Substitutions in an antibody against a bacterial GYD family protein

The binder, an antibody Fv, covers a mostly helical surface of a bacterial GYD family protein, where charged side chains surround a patch of alanine and isoleucines.

Target: MPTYVTLWKYTRDGLMDMKNTPERYEAVKKIISDAGGKLLSIYGLIGEYDVITIMEMPDEKVAASTVLRICSKGRIVSRTMTALSIDDFLKITKEV

Starting design: VH: QVQLQESGPGLVKPSQTLSLSCTVSGGSVNDGFFTWSWIRQYPGKGLEWIGYILDEDSIKYNPSLKSRITISQHTSENQFSLKLNSVTVADTAVYYCARREVIWGPADAFDIWGQGTMVTVSS VL: QSVLTQPPSASGSPGQSVTISCTGTSSDVEDLDNVSWYQHHPGKAPKLIISETDKRPSGVPDRFSGSKSGNTASLTVSGLQAEDEAEYYCSSVDNNRNTVFGGGTKLTVL

A model of the two together, with the target as the first chain:
């Protein structure tokens, strides 16, 4: 399955709802799993972004629909990147 | 439109187990954006939250009832259920099921309720 | 025991305003954060009328408003109508993330 890295940033409204974070985390794990994916890692960040997730998803349409639904209430915004394993990335760099 | 409907016996004898089901229509009980709760109202008194379920791994019970409660999800029937063991007359109430959005909806608010089902505990 | 205290009753005449209070009375709700309000007509399902302290769900008339000051939330019903006669419950979450309800207020329209 392809790997996706998403950087998340709370909006003003999202910052006002921080006490729900434990329940939100459990729900996000379930949402990704139900979509046929897997949450690999998640971290709270200090700086421009507030959260990073690393997940496997069946394809980019499933990844996009999941991220868009989470963002749909204007409480959080995101940037999503496709990611390669370090092994696959190193194989590519050998061909340059 | 999502709708919730409680079902179960109206009369239960003391010391028995109360079993209720809530059927979800117009949505999925397995939707990870929502938790599914049981709430009861005593005769002539206020509301008491019993617990919620997100899935089999994420369930929370009211601590005052925790030893007697089981909440379960039945995805194939699009239902969730309540079992309350060892009932007494004090468990006589109207029982509601209710939905709460857990991602970004109104935090800690139940936006959809069932019509309620009266359960009497009596000999 | 209710950890949120509401007056047991309130009343007003048609067209007047009534305010119902909801106060955290336990160390478990000492920092009252998000409050929701439910309207309950006997024999019907409770209806969410205020969420997140001051937000009205779609379809709720703008004569319902919510506010908070310190550890007390308030529901104000302005322009009272006969249909507003109901029981009103506040709700919040305690420090352990358990849902709690107020004891309810019976609003009478005179």
């Amino acid at each position: 399955m392809p790997t996706y890295v998403t950087l998340w940033k709370y909006t003003r409204d999202g910052l006002m709802d921080m006490k729900n974070t434990p329940e939100r985390y459990e729900a996000v794990k379930k949402i990704i799993s139900d979509a046929g994916g897997k949450l690999l890692s998640i971290y709270g960040l200090i700086g421009e972004y507030d959260v990073i997730t690393i997940m496997e998803m069946p394809d980019e349409k499933v990844a996009a629909s999941t991220v868009l639904r989470i963002c749909s209430k204007g409480r959080i915004v995101s940037r999503t990147m496709t990611a390669l394993s370090i092994d696959d990335f190193l194989k590519i760099t050998k061909e340059v | 439109q999502v709708q919730l409907q409680e079902s179960g016996p109206g009369l239960v004898k003391p010391s028995q187990t109360l079993s209720l089901s809530c059927t979800v229509s117009g949505g999925s009980v397995n939707d990870g954006f929502f938790t599914w709760s049981w709430i009861r109202q005593y005769p002539g008194k206020g509301l008491e939250w019993i617990g919620y379920i997100l899935d089999e791994d994420s369930i929370k019970y009211n601590p005052s009832l925790k030893s007697r409660i089981t909440i379960s999800q039945h995805t194939s029937e699009n239902q969730f259920s309540l079992k309350l063991n060892s009932v007494t007359v004090a468990d006589t109430a109207v029982y509601y099921c209710a939905r709460r959005e857990v991602i970004w909806g109104p935090a800690d608010a139940f936006d959809i309720w069932g019509q309620g089902t009266m359960v009497t505990v009596s000999s | 025991q209710s950890v949120l205290t509401q007056p047991p009753s309130a009343s007003g005449s048609p067209g007047q305003s009534v305010t119902i209070s909801c106060t955290g009375t336990s160390s478990d709700v000492e920092d009252l954060d998000n409050v929701s309000w439910y309207q309950h007509h006997p024999g019907k399902a409770p209806k969410l009328i205020i969420s997140e302290t001051d937000k009205r769900p779609s379809g709720v008339p703008d004569r319902f408003s919510g506010s908070k000051s310190g550890n007390t939330a308030s529901l104000t019903v302005s322009g009272l109508q006969a249909e507003d006669e109901a029981e009103y419950y506040c709700s919040s979450v305690d420090n352990n993330r358990n849902t709690v309800f107020g004891g309810g207020t019976k609003l009478t329209v005179l």

Numbering is sequential along each chain, rather than by an antibody scheme. All structures and effects on binding come from computation, not experiment. Each trial modifies the best design so far, the incumbent, and is compared with it.

Trial 1. What does heavy-chain F34S do in CDR-H1?

Result: It is predicted to bind far worse. The phenylalanine only grazes target R69, yet with serine the complex cannot be modelled reliably. The ring may support the loop's shape.

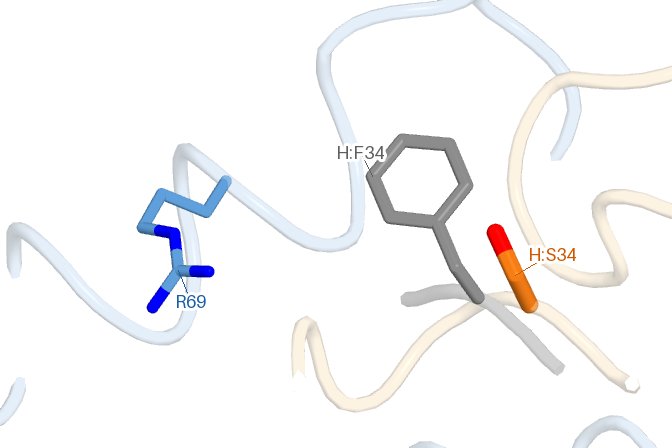
Heavy-chain F34S near target R69, with the old side chain gray, the new one orange and target residues blue. Each close-up shows one of several predicted models, with close polar atoms joined by dashes; the discussion ignores those that don't recur across predictions.

Trial 2. How does heavy-chain G32P fare in the same loop?

Result: It scores below the incumbent. Glycine lies lightly against target A27, K30 and I31. Proline packs on K30 and I31, and CDR-H3 gains contacts, but heavy-chain N30 loses its backbone hydrogen bond to target K30. The ring may crowd or distort the loop.

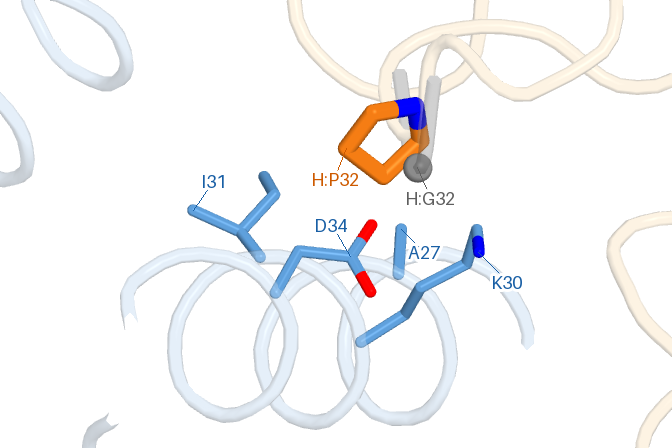
Heavy-chain G32P with target A27, K30, I31 and D34.

Trial 3. What about heavy-chain G32M?

Result: This is computed to be highly unfavorable. No dependable pose emerges, suggesting that even a flexible side chain lacks room where glycine meets the helix.

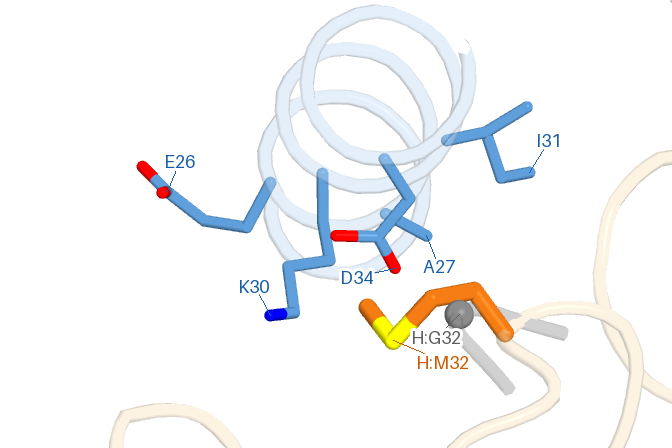
Heavy-chain G32M with target A27, K30, I31 and D34.

Trial 4. What follows from heavy-chain L54F in CDR-H2?

Result: The variant scores far below the incumbent. Leucine rests on target E26, A27 and K30, a site offering a methyl group and the aliphatic stems of charged residues. With the bulkier phenylalanine, the binder's placement becomes uncertain.

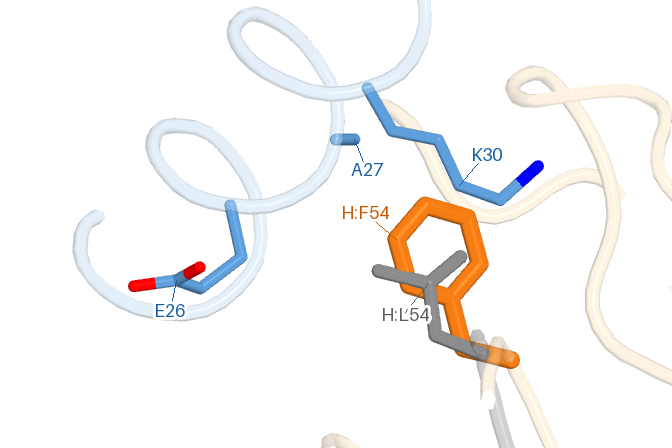
Heavy-chain L54F with target E26, A27 and K30.

Trial 5. And the smaller side chain of heavy-chain L54V?

Result: It too is predicted to bind far worse, again without a reliable pose. Both replacements are hydrophobic, so leucine's particular length and shape probably matter.

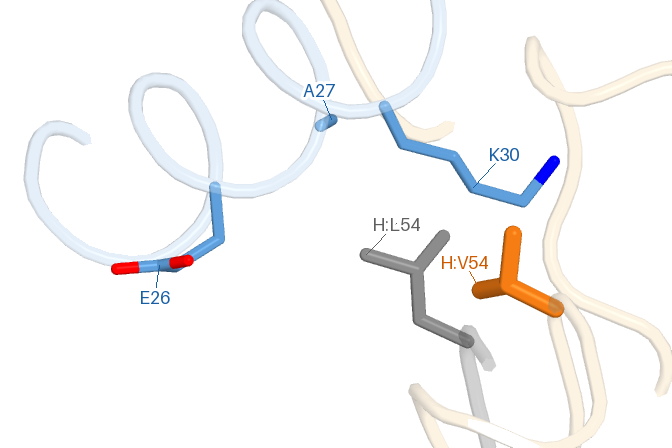
Heavy-chain L54V with target E26, A27 and K30.

Trial 6. What is the effect of heavy-chain D31L in CDR-H1?

Result: The substitution is computed to be unfavorable. Aspartate forms a salt bridge with target R69, whereas leucine merely brushes that residue and target K30. Heavy-chain N30 also loses its backbone hydrogen bond. New light-chain contacts with target D17 and K19 apparently do not compensate.

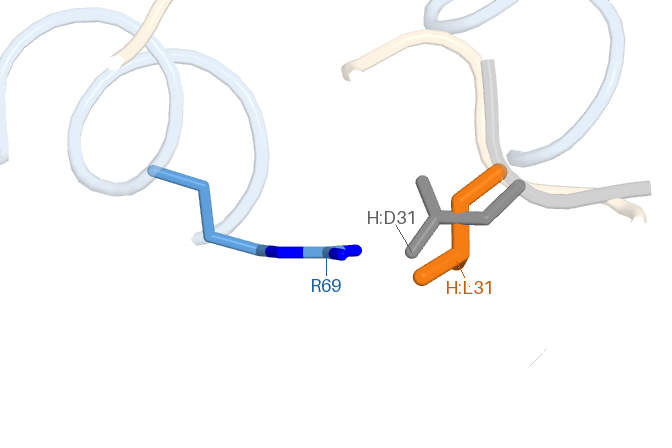
Heavy-chain D31L with target R69.

Trial 7. How does heavy-chain S58N/light-chain N95D, in CDR-H2 and CDR-L3, compare?

Result: The pair is predicted to bind better and becomes the incumbent. Asparagine packs against target E26, which the shorter serine hardly reaches, while light-chain position 95 has no persistent target contact either way. Heavy-chain V102 gains packing on target A27, and light-chain R97 on target K19. Neither substitution is tested alone, so the credit cannot be divided.

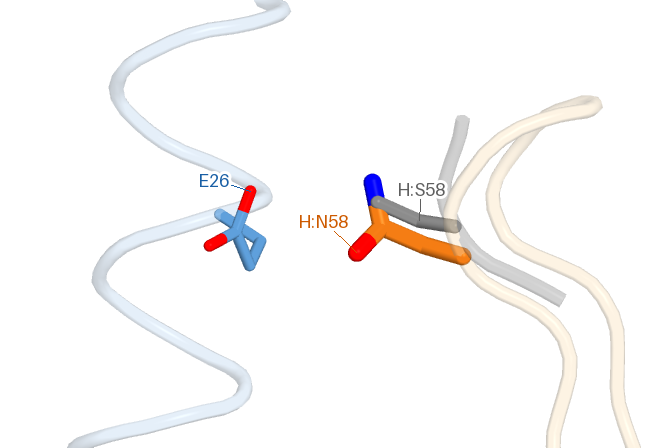
Heavy-chain S58N with target E26.

Trial 8. What happens with heavy-chain F33K in CDR-H1?

Result: It scores far below the incumbent. Phenylalanine covers target I31, R69 and I70; lysine only skims I31 and R69. A positive charge probably suits neither the isoleucines nor the arginine.

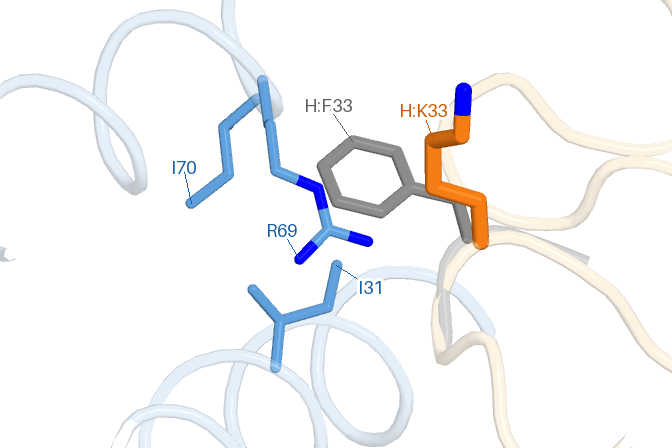
Heavy-chain F33K with target I31, R69 and I70.

Trial 9. What does heavy-chain R100Y do in CDR-H3?

Result: Predicted binding is about the same, and the incumbent stays. Arginine scarcely contacts target N20, while tyrosine hydrogen-bonds to it. An added bond need not bring a net gain, perhaps because polar groups must give up water to pair.

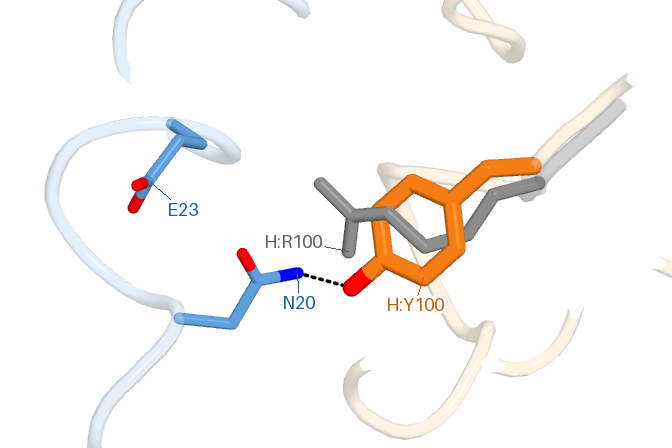
Heavy-chain R100Y with target N20 and E23.

Trial 10. How does heavy-chain G32D fare in CDR-H1?

Result: It is predicted to bind far worse. Unlike glycine, aspartate packs on the helix and forms a salt bridge with target K30, but it also approaches the like-charged target D34. The bridge from heavy-chain D31 to target R69 breaks, and CDR-H3 contacts shift. Crowding is again plausible, here compounded by repulsion.

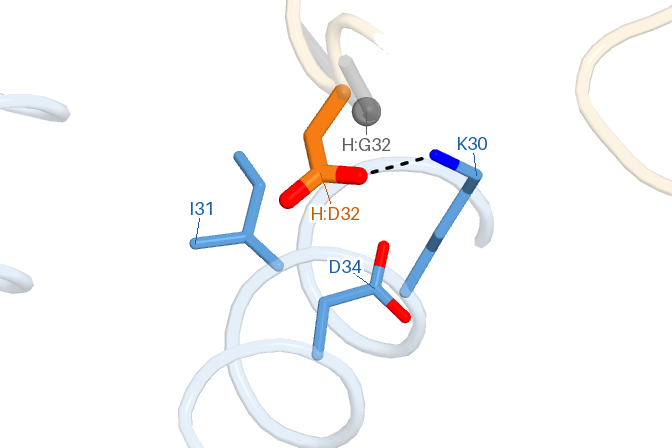
Heavy-chain G32D with target K30, I31 and D34.

Trial 11. What about heavy-chain I103Y in CDR-H3?

Result: This is computed to be strongly unfavorable. Isoleucine packs on target A27, I31 and I70, with a backbone hydrogen bond to target R24. Tyrosine gives these up and lies against target K73 instead, and light-chain R97 loses its salt bridge to target E23. The ring seems too large for the hydrophobic patch.

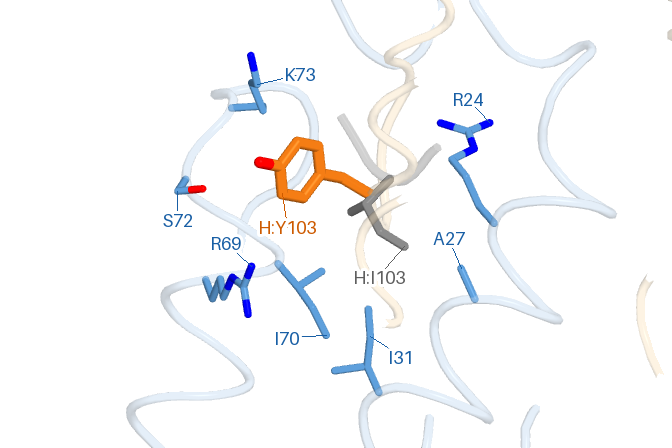
Heavy-chain I103Y with target R24, A27, I31, I70 and K73.

Trial 12. What comes of heavy-chain G105H, further along that loop?

Result: It scores about level with the incumbent and is not kept. Glycine's backbone hydrogen-bonds to target R75. Histidine both bonds to and packs on that arginine, but heavy-chain W104 loses packing on target I70, so the effects may cancel.

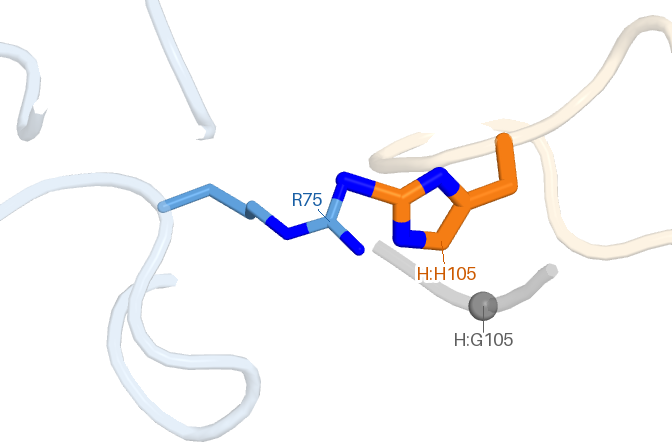
Heavy-chain G105H with target R75, the old binder laid onto the new pose.

Trial 13. How does heavy-chain I103W compare?

Result: The design scores far below the incumbent. Tryptophan reaches target R24, V28 and I70 but gives up isoleucine's packing on A27 and I31. Neighboring heavy-chain W104 loses contacts with target Y10, R24 and the I70 backbone. As with tyrosine, extra bulk appears to disturb the loop's fit.

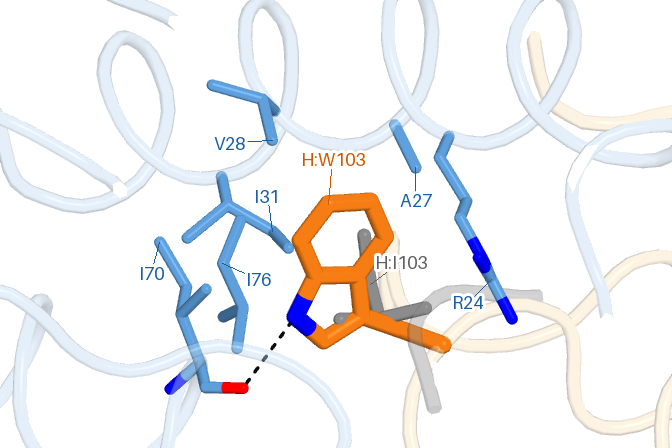
Heavy-chain I103W with target R24, A27, V28, I31 and I70.

Trial 14. What is the effect of heavy-chain R100H?

Result: It is predicted to bind far better and becomes the incumbent. Histidine has no lasting target contact, lacking even arginine's light touch on target N20. The heavy-chain G105 backbone gains a hydrogen bond to target D17, while some packing on target I70 and N20 disappears. These contacts do not explain so large a gain. Tyrosine also removes the charge without benefit, so histidine's smaller size may help the loop settle.

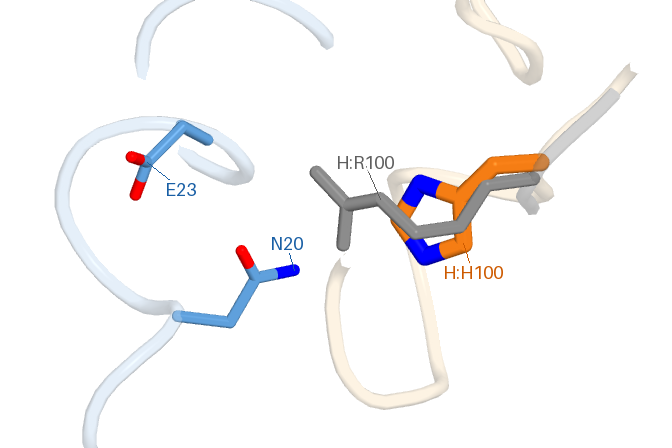
Heavy-chain R100H with target N20 and E23.

Trial 15. What does heavy-chain G105H/light-chain N34R, in CDR-H3 and CDR-L1, do?

Result: The pair is computed to be highly unfavorable. Arginine replaces a faint contact with target M16 by a salt bridge to target D17. However, histidine loses glycine's backbone bond to D17, and light-chain D33 loses its bridge to target K19. Heavy-chain G105H was neutral earlier, but the incumbent has since changed, so neither substitution can be blamed alone.

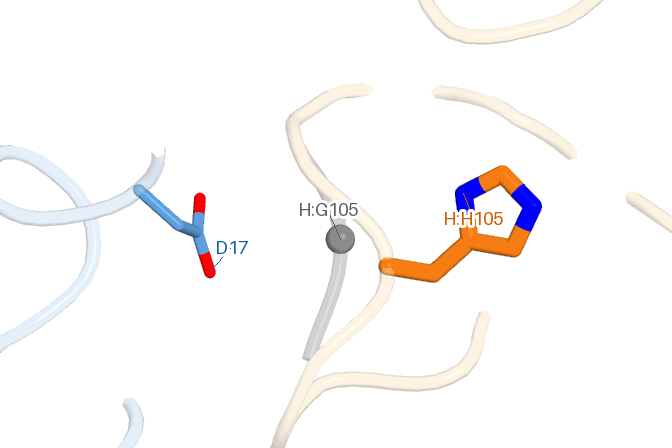
Heavy-chain G105H with target D17.

Trial 16. What happens with heavy-chain W104G in CDR-H3?

Result: It scores above the incumbent and replaces it. Tryptophan packs on target Y10, R24, K73, R75 and I76 and hydrogen-bonds to the I70 backbone; glycine offers just a backbone bond to target R75. Heavy-chain V102 and I103 now pack on target R24, and the backbone bond to it passes from the isoleucine to the valine, though contacts with target N20 and I31 are lost. Removing the ring may let the loop seat more comfortably.

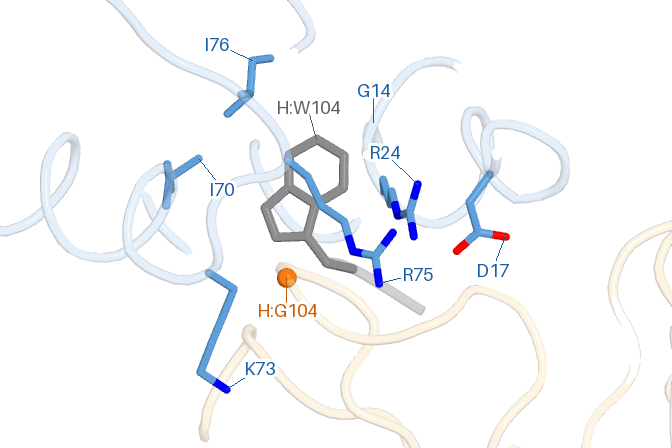
Heavy-chain W104G with target R24, I70, K73, R75 and I76.

Trial 17. How does heavy-chain G32V fare in CDR-H1?

Result: It is predicted to bind far worse, and no trustworthy pose is found. Every replacement tried here scores below glycine, consistent with a tight gap against the helix or a backbone shape that glycine adopts most easily.

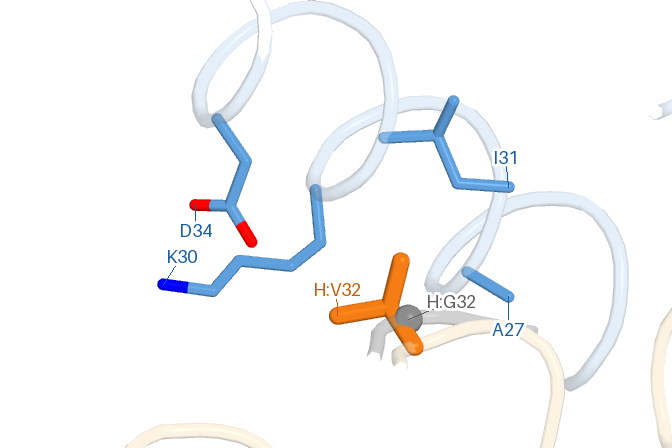
Heavy-chain G32V with target A27, K30, I31 and D34.

Trial 18. What follows from light-chain D94E in CDR-L3?

Result: The computed effect is roughly neutral, so the incumbent stays. Neither acid keeps contact with the target, and the charge is unchanged.

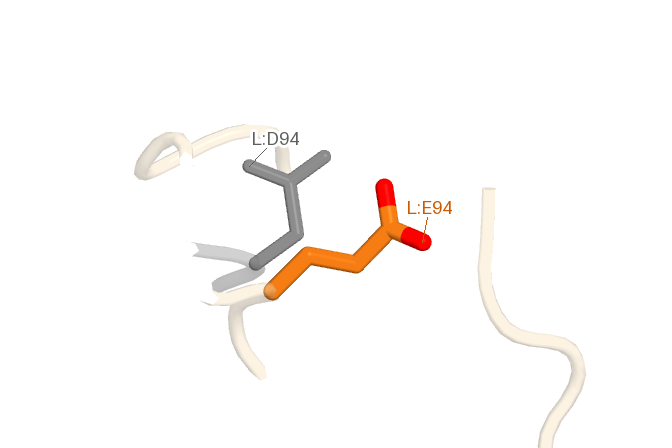
Light-chain D94E, with no target residue close enough to be drawn.

The best design overall carries heavy-chain S58N/R100H/W104G and light-chain N95D. It is predicted to bind far better than the starting design, with a confidently modelled interface.

Final design: VH: QVQLQESGPGLVKPSQTLSLSCTVSGGSVNDGFFTWSWIRQYPGKGLEWIGYILDEDNIKYNPSLKSRITISQHTSENQFSLKLNSVTVADTAVYYCARHEVIGGPADAFDIWGQGTMVTVSS VL: QSVLTQPPSASGSPGQSVTISCTGTSSDVEDLDNVSWYQHHPGKAPKLIISETDKRPSGVPDRFSGSKSGNTASLTVSGLQAEDEAEYYCSSVDDNRNTVFGGGTKLTVL

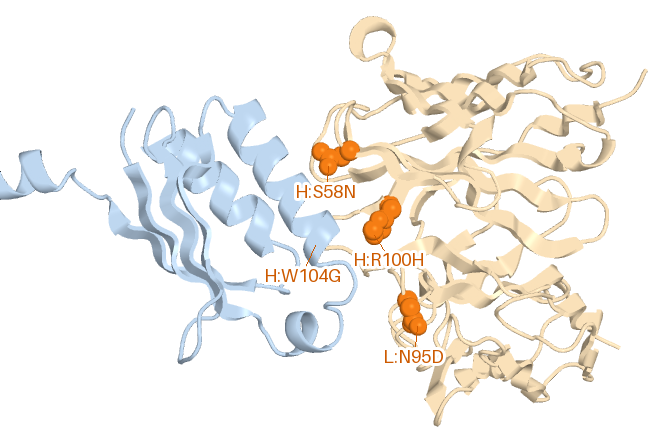
The final complex, with the target pale blue, the binder pale orange and side chains that differ from the start as orange spheres.

What does this target want from a binder? The predictions favor closely fitted hydrophobic side chains on its helices: heavy-chain F33 over target I31, R69 and I70, heavy-chain L54 against target E26, A27 and K30, and heavy-chain I103 on target R24, A27 and I70. They favor glycine at heavy-chain 32, phenylalanine at 34 and an acid at 31 facing target R69. In CDR-H3 they favor histidine at 100 and glycine at 104, with the loop's backbone bonding to target D17, R24 and R75. Heavy-chain N58 and light-chain D95 are supported only as a pair.

Other modelled salt bridges, not tested directly, join heavy-chain E101 to target K73, and light-chain E52, K55 and R97 to target R75, D13 and E23 respectively.

The predictions argue against a side chain at heavy-chain 32, a positive charge at 33, resizing the leucine at 54 and large aromatics at 103. They also caution against trading fit for a new hydrogen bond or salt bridge.